Mutating a minibinder against a pathogenicity island protein

The target is a pathogenicity island protein from Bacilli, and the sequence used here may represent a single domain of it.

Target sequence: MDKEQLKQYMYDYVKEHKEIPIYQLEDLFKELDHDYKGKTSVTHDQDKNIVFWSGWNKLTMYALIELVKEEHLDLVYRSSYVMRYLLDGRVPNLPLAISYPEYEQQTEVPSWLPMLLRVTNKGVE

Starting binder sequence: MKTVEEVAEELVELFEERGFKNSVEEDKDSKIYSLRDEDLVIYIRIDKKNNRLTFKIYPFPKQ

Modelled complex:
């Protein structure tokens, strides 16, 4: 599956399910019989030690990154989101990032910040 | 700003509200909350030396 086809499936899935944790896209990938596993991480643009998710291959993770950078999907943080990841047993082997990073902060060790995905509310007339 | 212990205790309260049973073990280096229901064991560990909060989750196999 090429990246543009994958991005369309991912966008439509998030649109249908409204607001989902990143790992929930793995259910879509399994349904599509898409090989997504790998070692690529998505991190905060300004702090590479803030890890949102990991364990996908480059094609799959860059599809997500492009959807966010092209403003089709948003990553949203709330402190309660960690519960959703824990209940599903889908957490990275990293310390929890306690707060969203500010400018000029550098996190000292790789740390996981639990995010949800949703469709960006742009282009609606 | 919340401490790692405050974050851990807030999580424990939320899990207890969902019916998880909590037990706590503590020594000089760490404090570990064990949260158990019928399907999951969730360990919340505070590393006191490094001021870090980590998780381990053990789902019960259903095979």
């Amino acid at each position: 599956m090429d990246k543009e086809q994958l991005k369309q499936y991912m966008y439509d899935y998030v649109k249908e399910h409204k607001e989902i944790p990143i790992y929930q896209l793995e259910d879509l990938f399994k349904e599509l019989d898409h090989d997504y596993k790998g070692k690529t991480s998505v991190t905060h643009d300004q702090d590479k030690n803030i890890v949102f998710w990991s364990g996908w291959n480059k094609l799959t993770m860059y599809a997500l990154i492009e959807l966010v950078k092209e403003e089709h999907l948003d990553l949203v943080y709330r402190s309660s989101y960690v519960m959703r990841y824990l209940l599903d047993g889908r957490v990275p082997n990293l310390p929890l990032a306690i707060s969203y990073p500010e400018y000029e902060q550098q996190t000292e060790v790789p740390s996981w910040l639990p995010m949800l995905l949703r469709v960006t509310n742009k282009g609606v007339e | 700003m919340k401490t790692v212990e405050e974050v851990a205790e807030e999580l424990v309260e939320l899990f207890e509200e969902r019916g998880f049973k909590n037990s706590v073990e503590e020594d000089k280096d760490s404090k570990i909350y064990s949260l158990r229901d019928e399907d999951l064991v969730i360990y919340i560990r505070i590393d006191k030396k490094n001021n870090r909060l980590t998780f381990k989750i053990y789902p019960f196999p259903k095979q």

The site is largely nonpolar. A target helix presents Val82, Met83, Leu86 and Leu87, loops supply Gly89, Val91, Pro95, Leu96, Ile98 and Val109, and a strand adds Trp112. The 63-residue minibinder meets this surface mainly with its first helix and fourth strand. Below, residues numbered up to 63 are the binder's, and all higher numbers are the target's.

The structures are predicted, and every effect on binding is a computed judgment of the interface, not a measurement. Each step starts from the best design so far and is compared with it.

Step 1. Val4→Ala shortens a side chain near the start of the binder's first helix, where valine rests against target Ile98. The mutation is expected to help and is kept. Alanine only grazes Ile98, so close packing here appears dispensable, although the contacts do not explain why less of it should be an advantage.

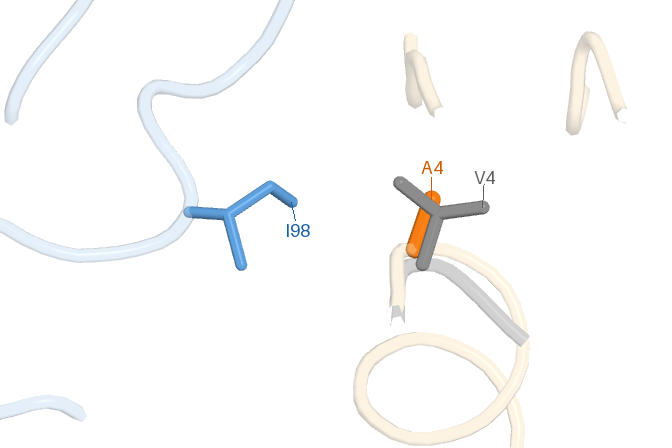
Val4→Ala beside target Ile98, with the old side chain in gray, the new one in orange and target residues in blue. Throughout, dashed lines are the polar contacts of just the one model drawn; the discussion ignores those that don't recur across predictions.

Step 2. Leu53→Ile alters a fourth-strand residue that lies against target Leu96 and shares a backbone hydrogen bond with it. Predicted binding is essentially unchanged, and leucine stays. Isoleucine preserves both interactions and also reaches Ile98. The main-chain bond, which either residue can make, probably matters more than the added contact.

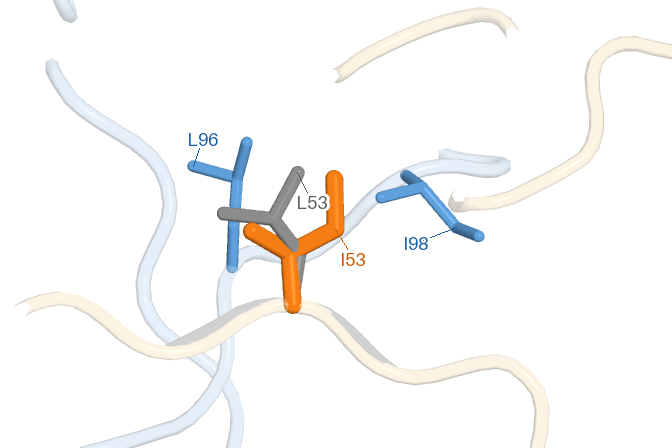
Leu53→Ile with target Leu96 and Ile98.

Step 3. Arg52→Met + Phe55→Ile changes two residues of the same strand. Arg52 lies against target Pro95 and Val109, while the Phe55 ring sits among Val82, Leu86, Leu96 and Trp112. The pair is predicted to be strongly deleterious and is dropped. The binder can no longer be placed reliably on the target. A smaller, branched isoleucine may fail to fill the ring's space, but its effect cannot be separated from that of Met52.

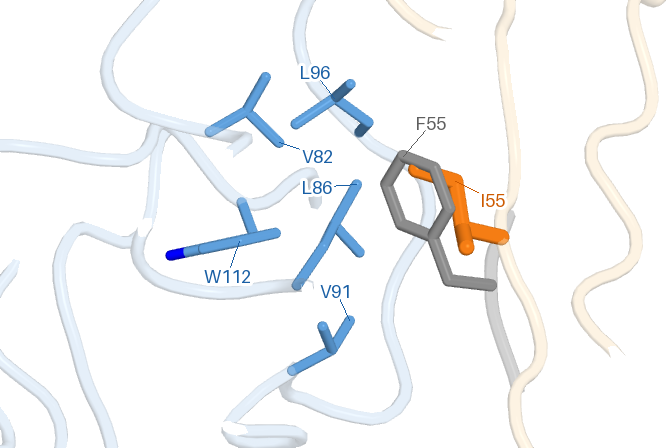
Phe55→Ile among target Val82, Leu86, Val91, Leu96 and Trp112.

Step 4. Leu53→Glu + Thr54→Leu replaces the residue hydrogen-bonded to target Leu96 and its neighbor, which touches Pro95. Predicted binding is sharply reduced, so neither mutation is retained. No dependable bound arrangement emerges. A charge beside nonpolar Leu96 could disturb the backbone pairing, and losing threonine, which favors strands, could also contribute.

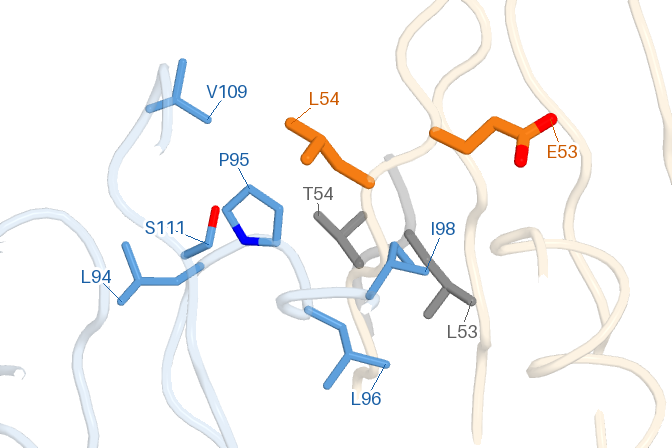
Leu53→Glu + Thr54→Leu laid onto the earlier design's pose, near target Leu94, Pro95, Leu96 and Ile98.

Step 5. Phe15→Leu + Leu40→Gln acts opposite the target helix. Phe15, on the binder's first helix, contacts Met83, Leu86 and Leu87, and Leu40, on its third strand, just brushes Leu87. The combination is computed to be favorable, and both mutations carry forward. Leu15 keeps only the Met83 contact, binder Leu11 now also meets Met83, and Gln40 hydrogen-bonds to the backbone of Leu87. The gain may come from this bond, which a leucine side chain cannot form, from the repacking, or from both.

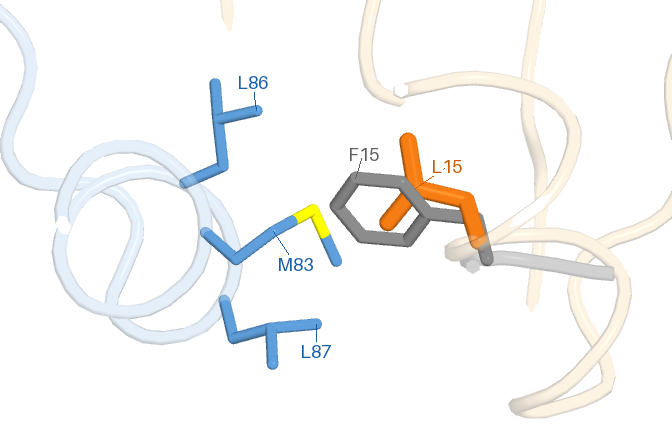
Phe15→Leu facing target Met83, Leu86 and Leu87.

Step 6. Leu11→Val + Gln40→Ala shortens both the helix residue covering target Val82 and Met83 and the strand residue bonded to Leu87. This is expected to hurt, and the pair is discarded. Val11 makes only glancing contact with Val82, Met83 and Leu86, and Ala40 has no lasting partner on the target. Both side chains seem too short for their former roles, though either loss could dominate.

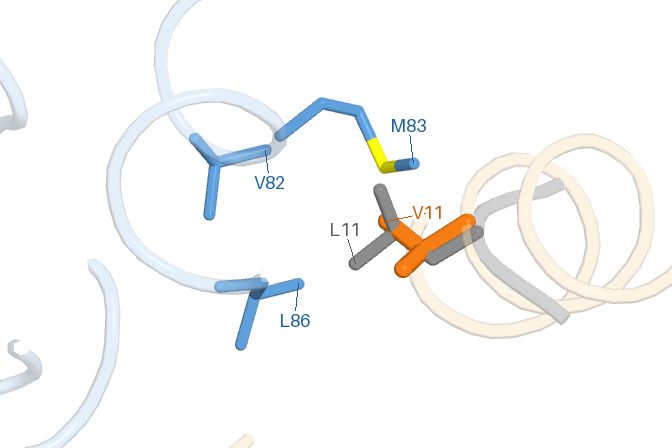
Leu11→Val beside target Val82, Met83 and Leu86.

Step 7. Phe55→Arg, made alone, exchanges the ring lodged among target Val82, Leu86, Leu96 and Trp112 for a long, positively charged side chain. The mutation is computed to be highly unfavorable, and phenylalanine remains. The binder's position on the target becomes uncertain. Here the effect belongs to position 55, most likely because a nonpolar pocket offers little to compensate for burying a charge and losing the ring.

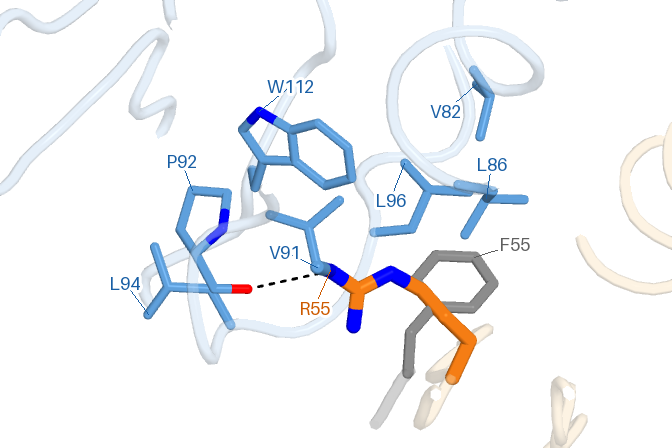
Phe55→Arg with nearby target residues including Val82, Leu86, Leu96 and Trp112.

Step 8. Thr54→Ile + Phe55→Met puts nonpolar replacements at the contact with target Pro95 and in the adjoining Phe55 pocket. Predicted binding is reduced, and the pair is set aside. Ile54 still touches Pro95. Met55 reaches Val82, Leu86 and Val91 but gives up Leu96 and Trp112, while binder Leu11 loses Val82. This suggests that a flexible chain fills the pocket less well than a flat ring, although Ile54 may share the blame.

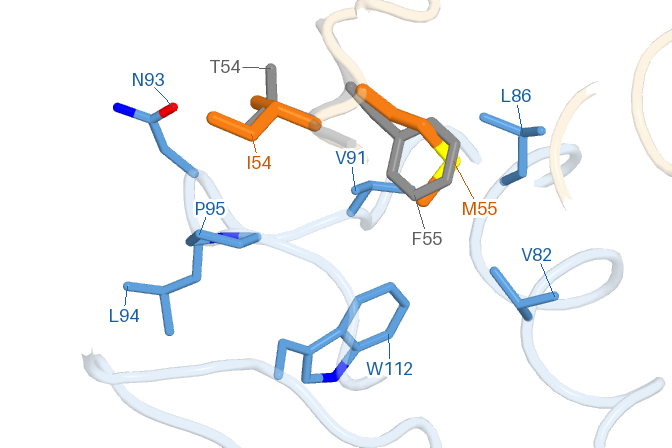
Thr54→Ile + Phe55→Met near target Val82, Leu86, Val91, Pro95 and Trp112.

Step 9. Arg18→Met + Gln40→Trp changes two neighbors of target Leu87. Arg18, on the first helix, leans on it and on Met83, and Gln40 bonds to its backbone. Together the mutations are expected to hurt considerably, and they are not kept. Met18 touches Leu87 alone, and Trp40 finds no stable contact despite its size. The lost hydrogen bond and a poorly accommodated ring are plausible causes, but the part played by Met18 is unresolved.

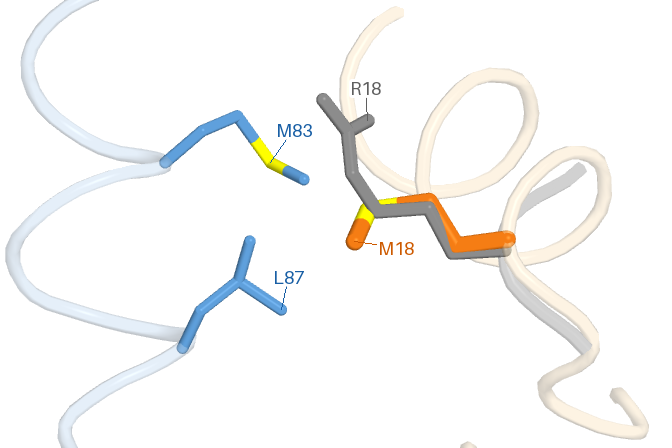
Arg18→Met beside target Met83 and Leu87.

Step 10. Gln40→Tyr + Lys56→Asn replaces the glutamine bonded to target Leu87 and a fourth-strand lysine that skims Asn93. The pair is predicted to be deleterious and is left behind. Neither new residue holds a contact with the target. Like alanine and tryptophan, tyrosine fails to reproduce the glutamine's hydrogen bond. The pattern points to that bond as useful, though a second mutation is present in each case.

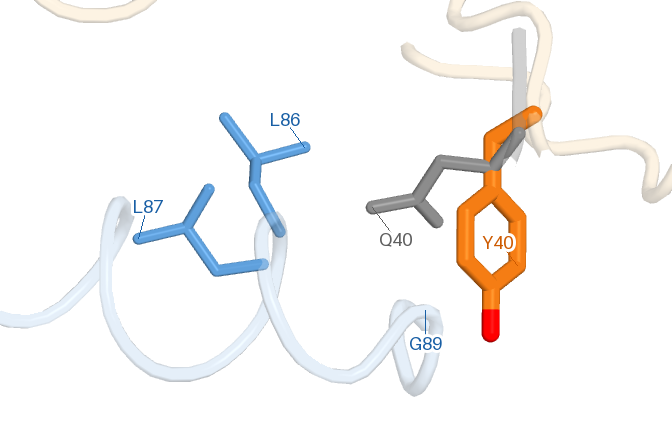
Gln40→Tyr near target Leu86, Leu87 and Gly89.

Step 11. Arg18→Leu + Ile57→Val changes the helix residue lying across target Met83 and Leu87, and trims a fourth-strand residue that contacts Leu86, Gly89 and Val91. Predicted binding is improved, and both mutations join the best design so far. Leu18 retains only Leu87, and Val57 only Gly89, so added contact cannot be the explanation. Leucine may suit its nonpolar neighbor, or valine may fit more easily against the loop, but neither is tested alone.

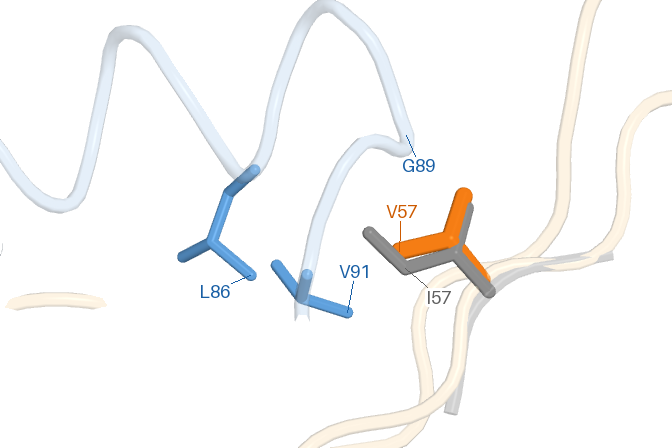
Ile57→Val with target Leu86, Gly89 and Val91.

Step 12. Ala4→Trp + Val7→Met enlarges two residues early in the first helix. Both lightly touch target Ile98, and Val7 also grazes Leu96. The change is computed to be unfavorable, so the smaller residues stay. Trp4 settles against Leu96 and Met7 brushes it, but neither meets Ile98. Together with step 1, this suggests that bulk brings no benefit at this end of the helix.

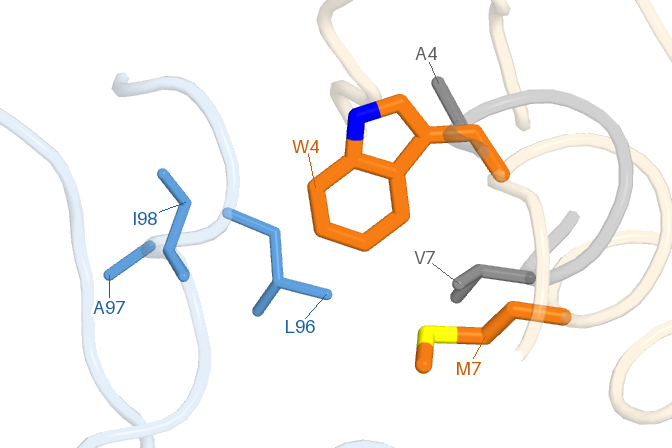
Ala4→Trp + Val7→Met beside target Leu96, Ala97 and Ile98.

Step 13. Leu15→Phe + Val57→Arg restores the original ring where leucine touches target Met83, and places a charge where valine meets Gly89. Predicted binding is greatly reduced, and the pair is rejected. Phe15 again spans Met83, Leu86 and Leu87, and Arg57 still touches Gly89. Elsewhere, binder Leu18 shifts from Leu87 to Met83, Leu53 gains Ile98, Leu11 loses Met83 and Phe55 loses Trp112. One or both larger residues may shift the binder enough to spoil its packing at other positions.

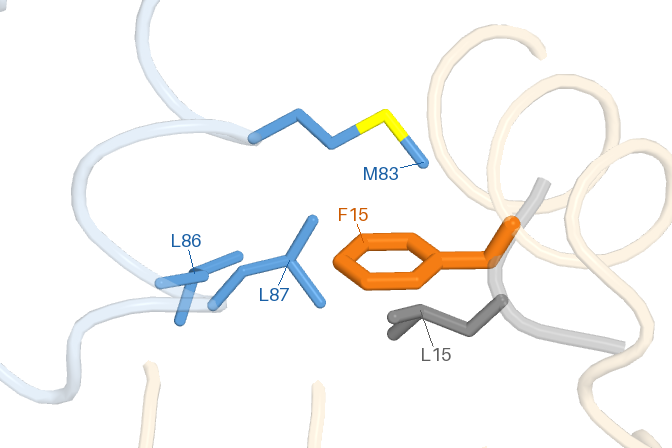
Leu15→Phe facing target Met83, Leu86 and Leu87.

Step 14. Met1→His + Pro59→Gln alters the edges of the interface. The terminal methionine lightly touches target Ser99, Glu102 and Tyr103, whereas Pro59, on the fourth strand, has no persistent contact. The pair is predicted to be beneficial and is adopted. His1 remains marginal, brushing Ser99, Glu102 and Glu104, while Gln59 forms a hydrogen bond to the backbone of Asp88. That bond is the likelier source of the gain, although a contribution from histidine cannot be excluded.

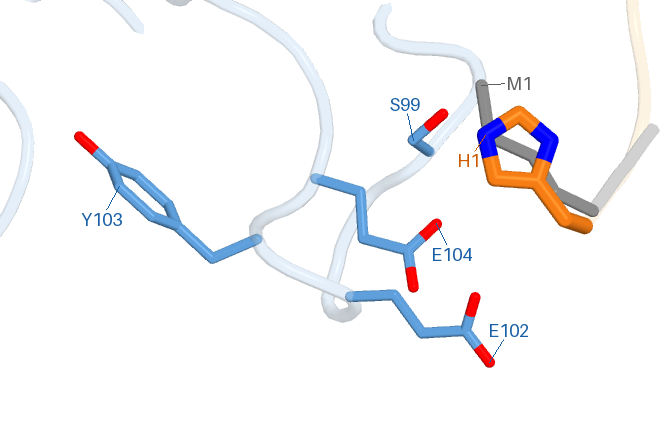
Met1→His near target Ser99, Glu102, Tyr103 and Glu104.

Step 15. Ser23→Lys + Val41→Ile changes residues on the first and third strands, neither in steady contact with the target. The result is predicted to be neutral, and the mutations are not carried forward. The new side chains also stay off the interface, which probably explains why the added charge and bulk matter so little.

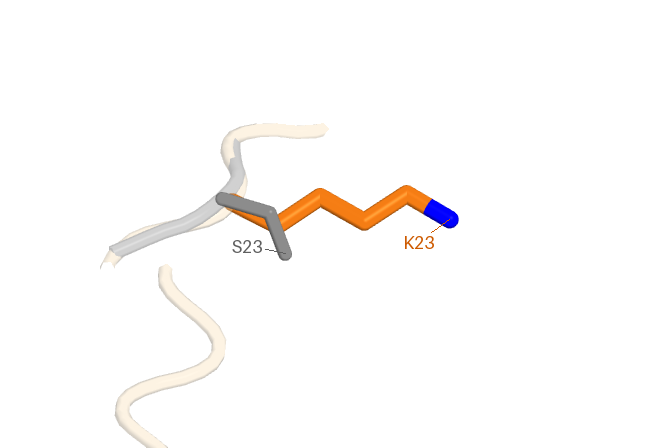
Ser23→Lys, with no target residue close enough to be drawn.

Step 16. Arg52→Glu reverses the charge of the fourth-strand residue lying against target Pro95 and Val109. Predicted binding is about the same, and arginine is retained. Glutamate keeps Pro95 but loses Val109. Neither the positive charge nor the Val109 contact seems essential, which makes Phe55→Ile the more probable cause of the loss in step 3.

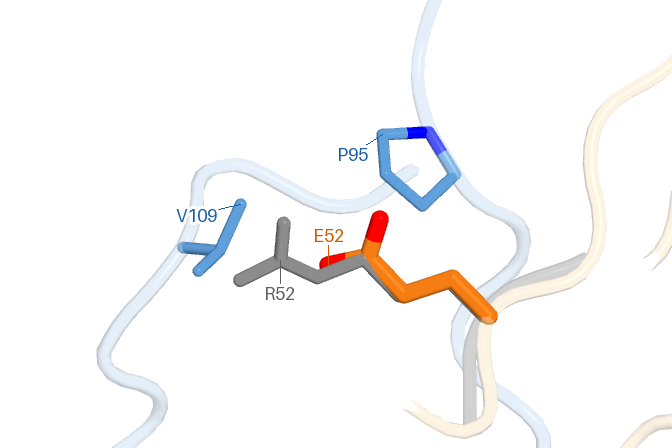
Arg52→Glu beside target Pro95 and Val109.

Step 17. Phe55→Gln + Val57→Phe in effect moves the aromatic ring along the strand. Phe55 by now contacts target Val82, Leu86, Val91, Leu96 and Trp112, and Val57 sits against Gly89. The exchange is computed to be very unfavorable and is abandoned. No trustworthy placement of the binder results. A polar amide probably suits the pocket poorly, and a ring at position 57 may crowd the target loop instead of compensating.

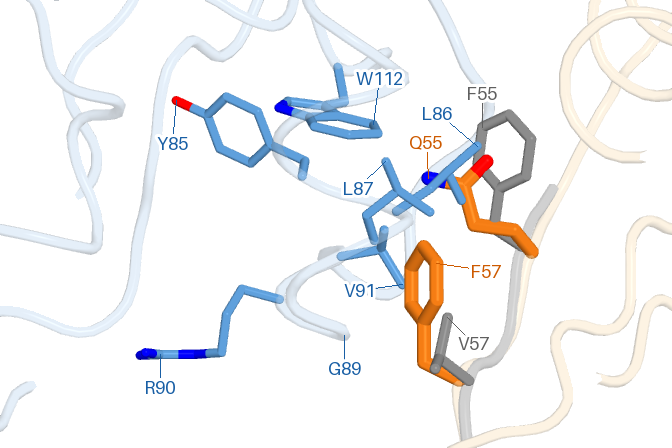
Phe55→Gln + Val57→Phe laid onto the earlier design's pose, near target Leu86, Gly89, Val91 and Trp112.

Step 18. Leu14→Met substitutes an unbranched side chain on the first helix, where leucine touches target Met83. The mutation is expected to make little difference, and leucine stays. Methionine keeps the same contact, so either of these similarly sized nonpolar residues appears to serve.

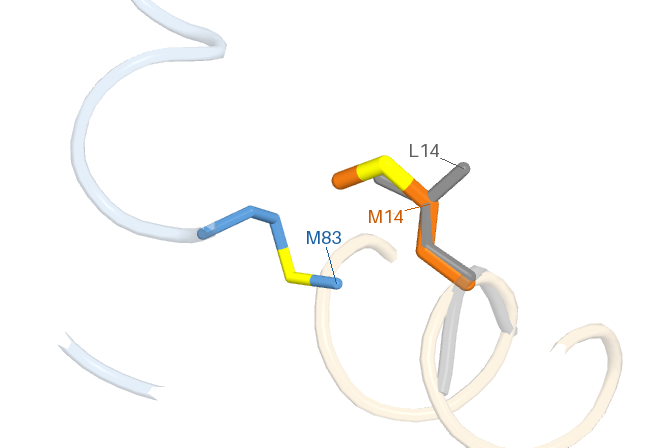
Leu14→Met beside target Met83.

The best design overall is the one reached in step 14. It carries Met1→His + Val4→Ala + Phe15→Leu + Arg18→Leu + Leu40→Gln + Ile57→Val + Pro59→Gln. Its predicted binding is greatly improved over the start, and its interface is modelled with confidence.

Final binder sequence: HKTAEEVAEELVELLEELGFKNSVEEDKDSKIYSLRDEDQVIYIRIDKKNNRLTFKVYQFPKQ

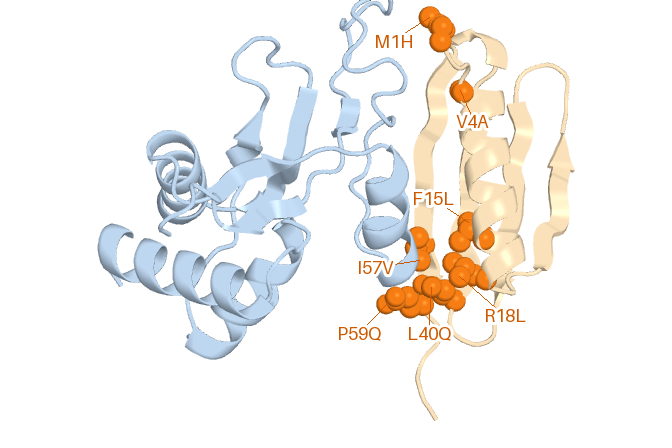
The whole final complex, with the target in pale blue, the binder in pale orange and the side chains that differ from the start as orange spheres.

Against this target, the predictions favor a binder anchored by its fourth strand. Phe55 fills the pocket formed by target Val82, Leu86, Val91, Leu96 and Trp112, and every variant lacking this ring is computed to fare worse. Beside it, leucine or isoleucine at position 53 pairs with the backbone of Leu96, Thr54 rests on Pro95, and a compact valine at 57 meets Gly89. Position 52 accepts either charge.

Over the target helix, the predictions favor medium-sized nonpolar side chains. Leucines at binder positions 11, 14, 15 and 18 cover Val82, Met83 and Leu87, supported by Phe20 on Leu87 and Ile42 on Leu86. At the rim, glutamines at 40 and 59 hydrogen-bond to the backbone of Leu87 and Asp88, and at position 4 a small alanine is preferred.

The changes to avoid are, above all, replacing Phe55, and then placing a charge at 53, shortening Leu11, giving up Gln40, or adding bulk at 4, 7, 15 or 57. These latter cautions rest mostly on paired mutations and are less certain for any single position. Overall, predicted binding appears to depend more on a filled pocket, well-fitted side chains and hydrogen bonds to the target backbone than on touching as much of the target as possible.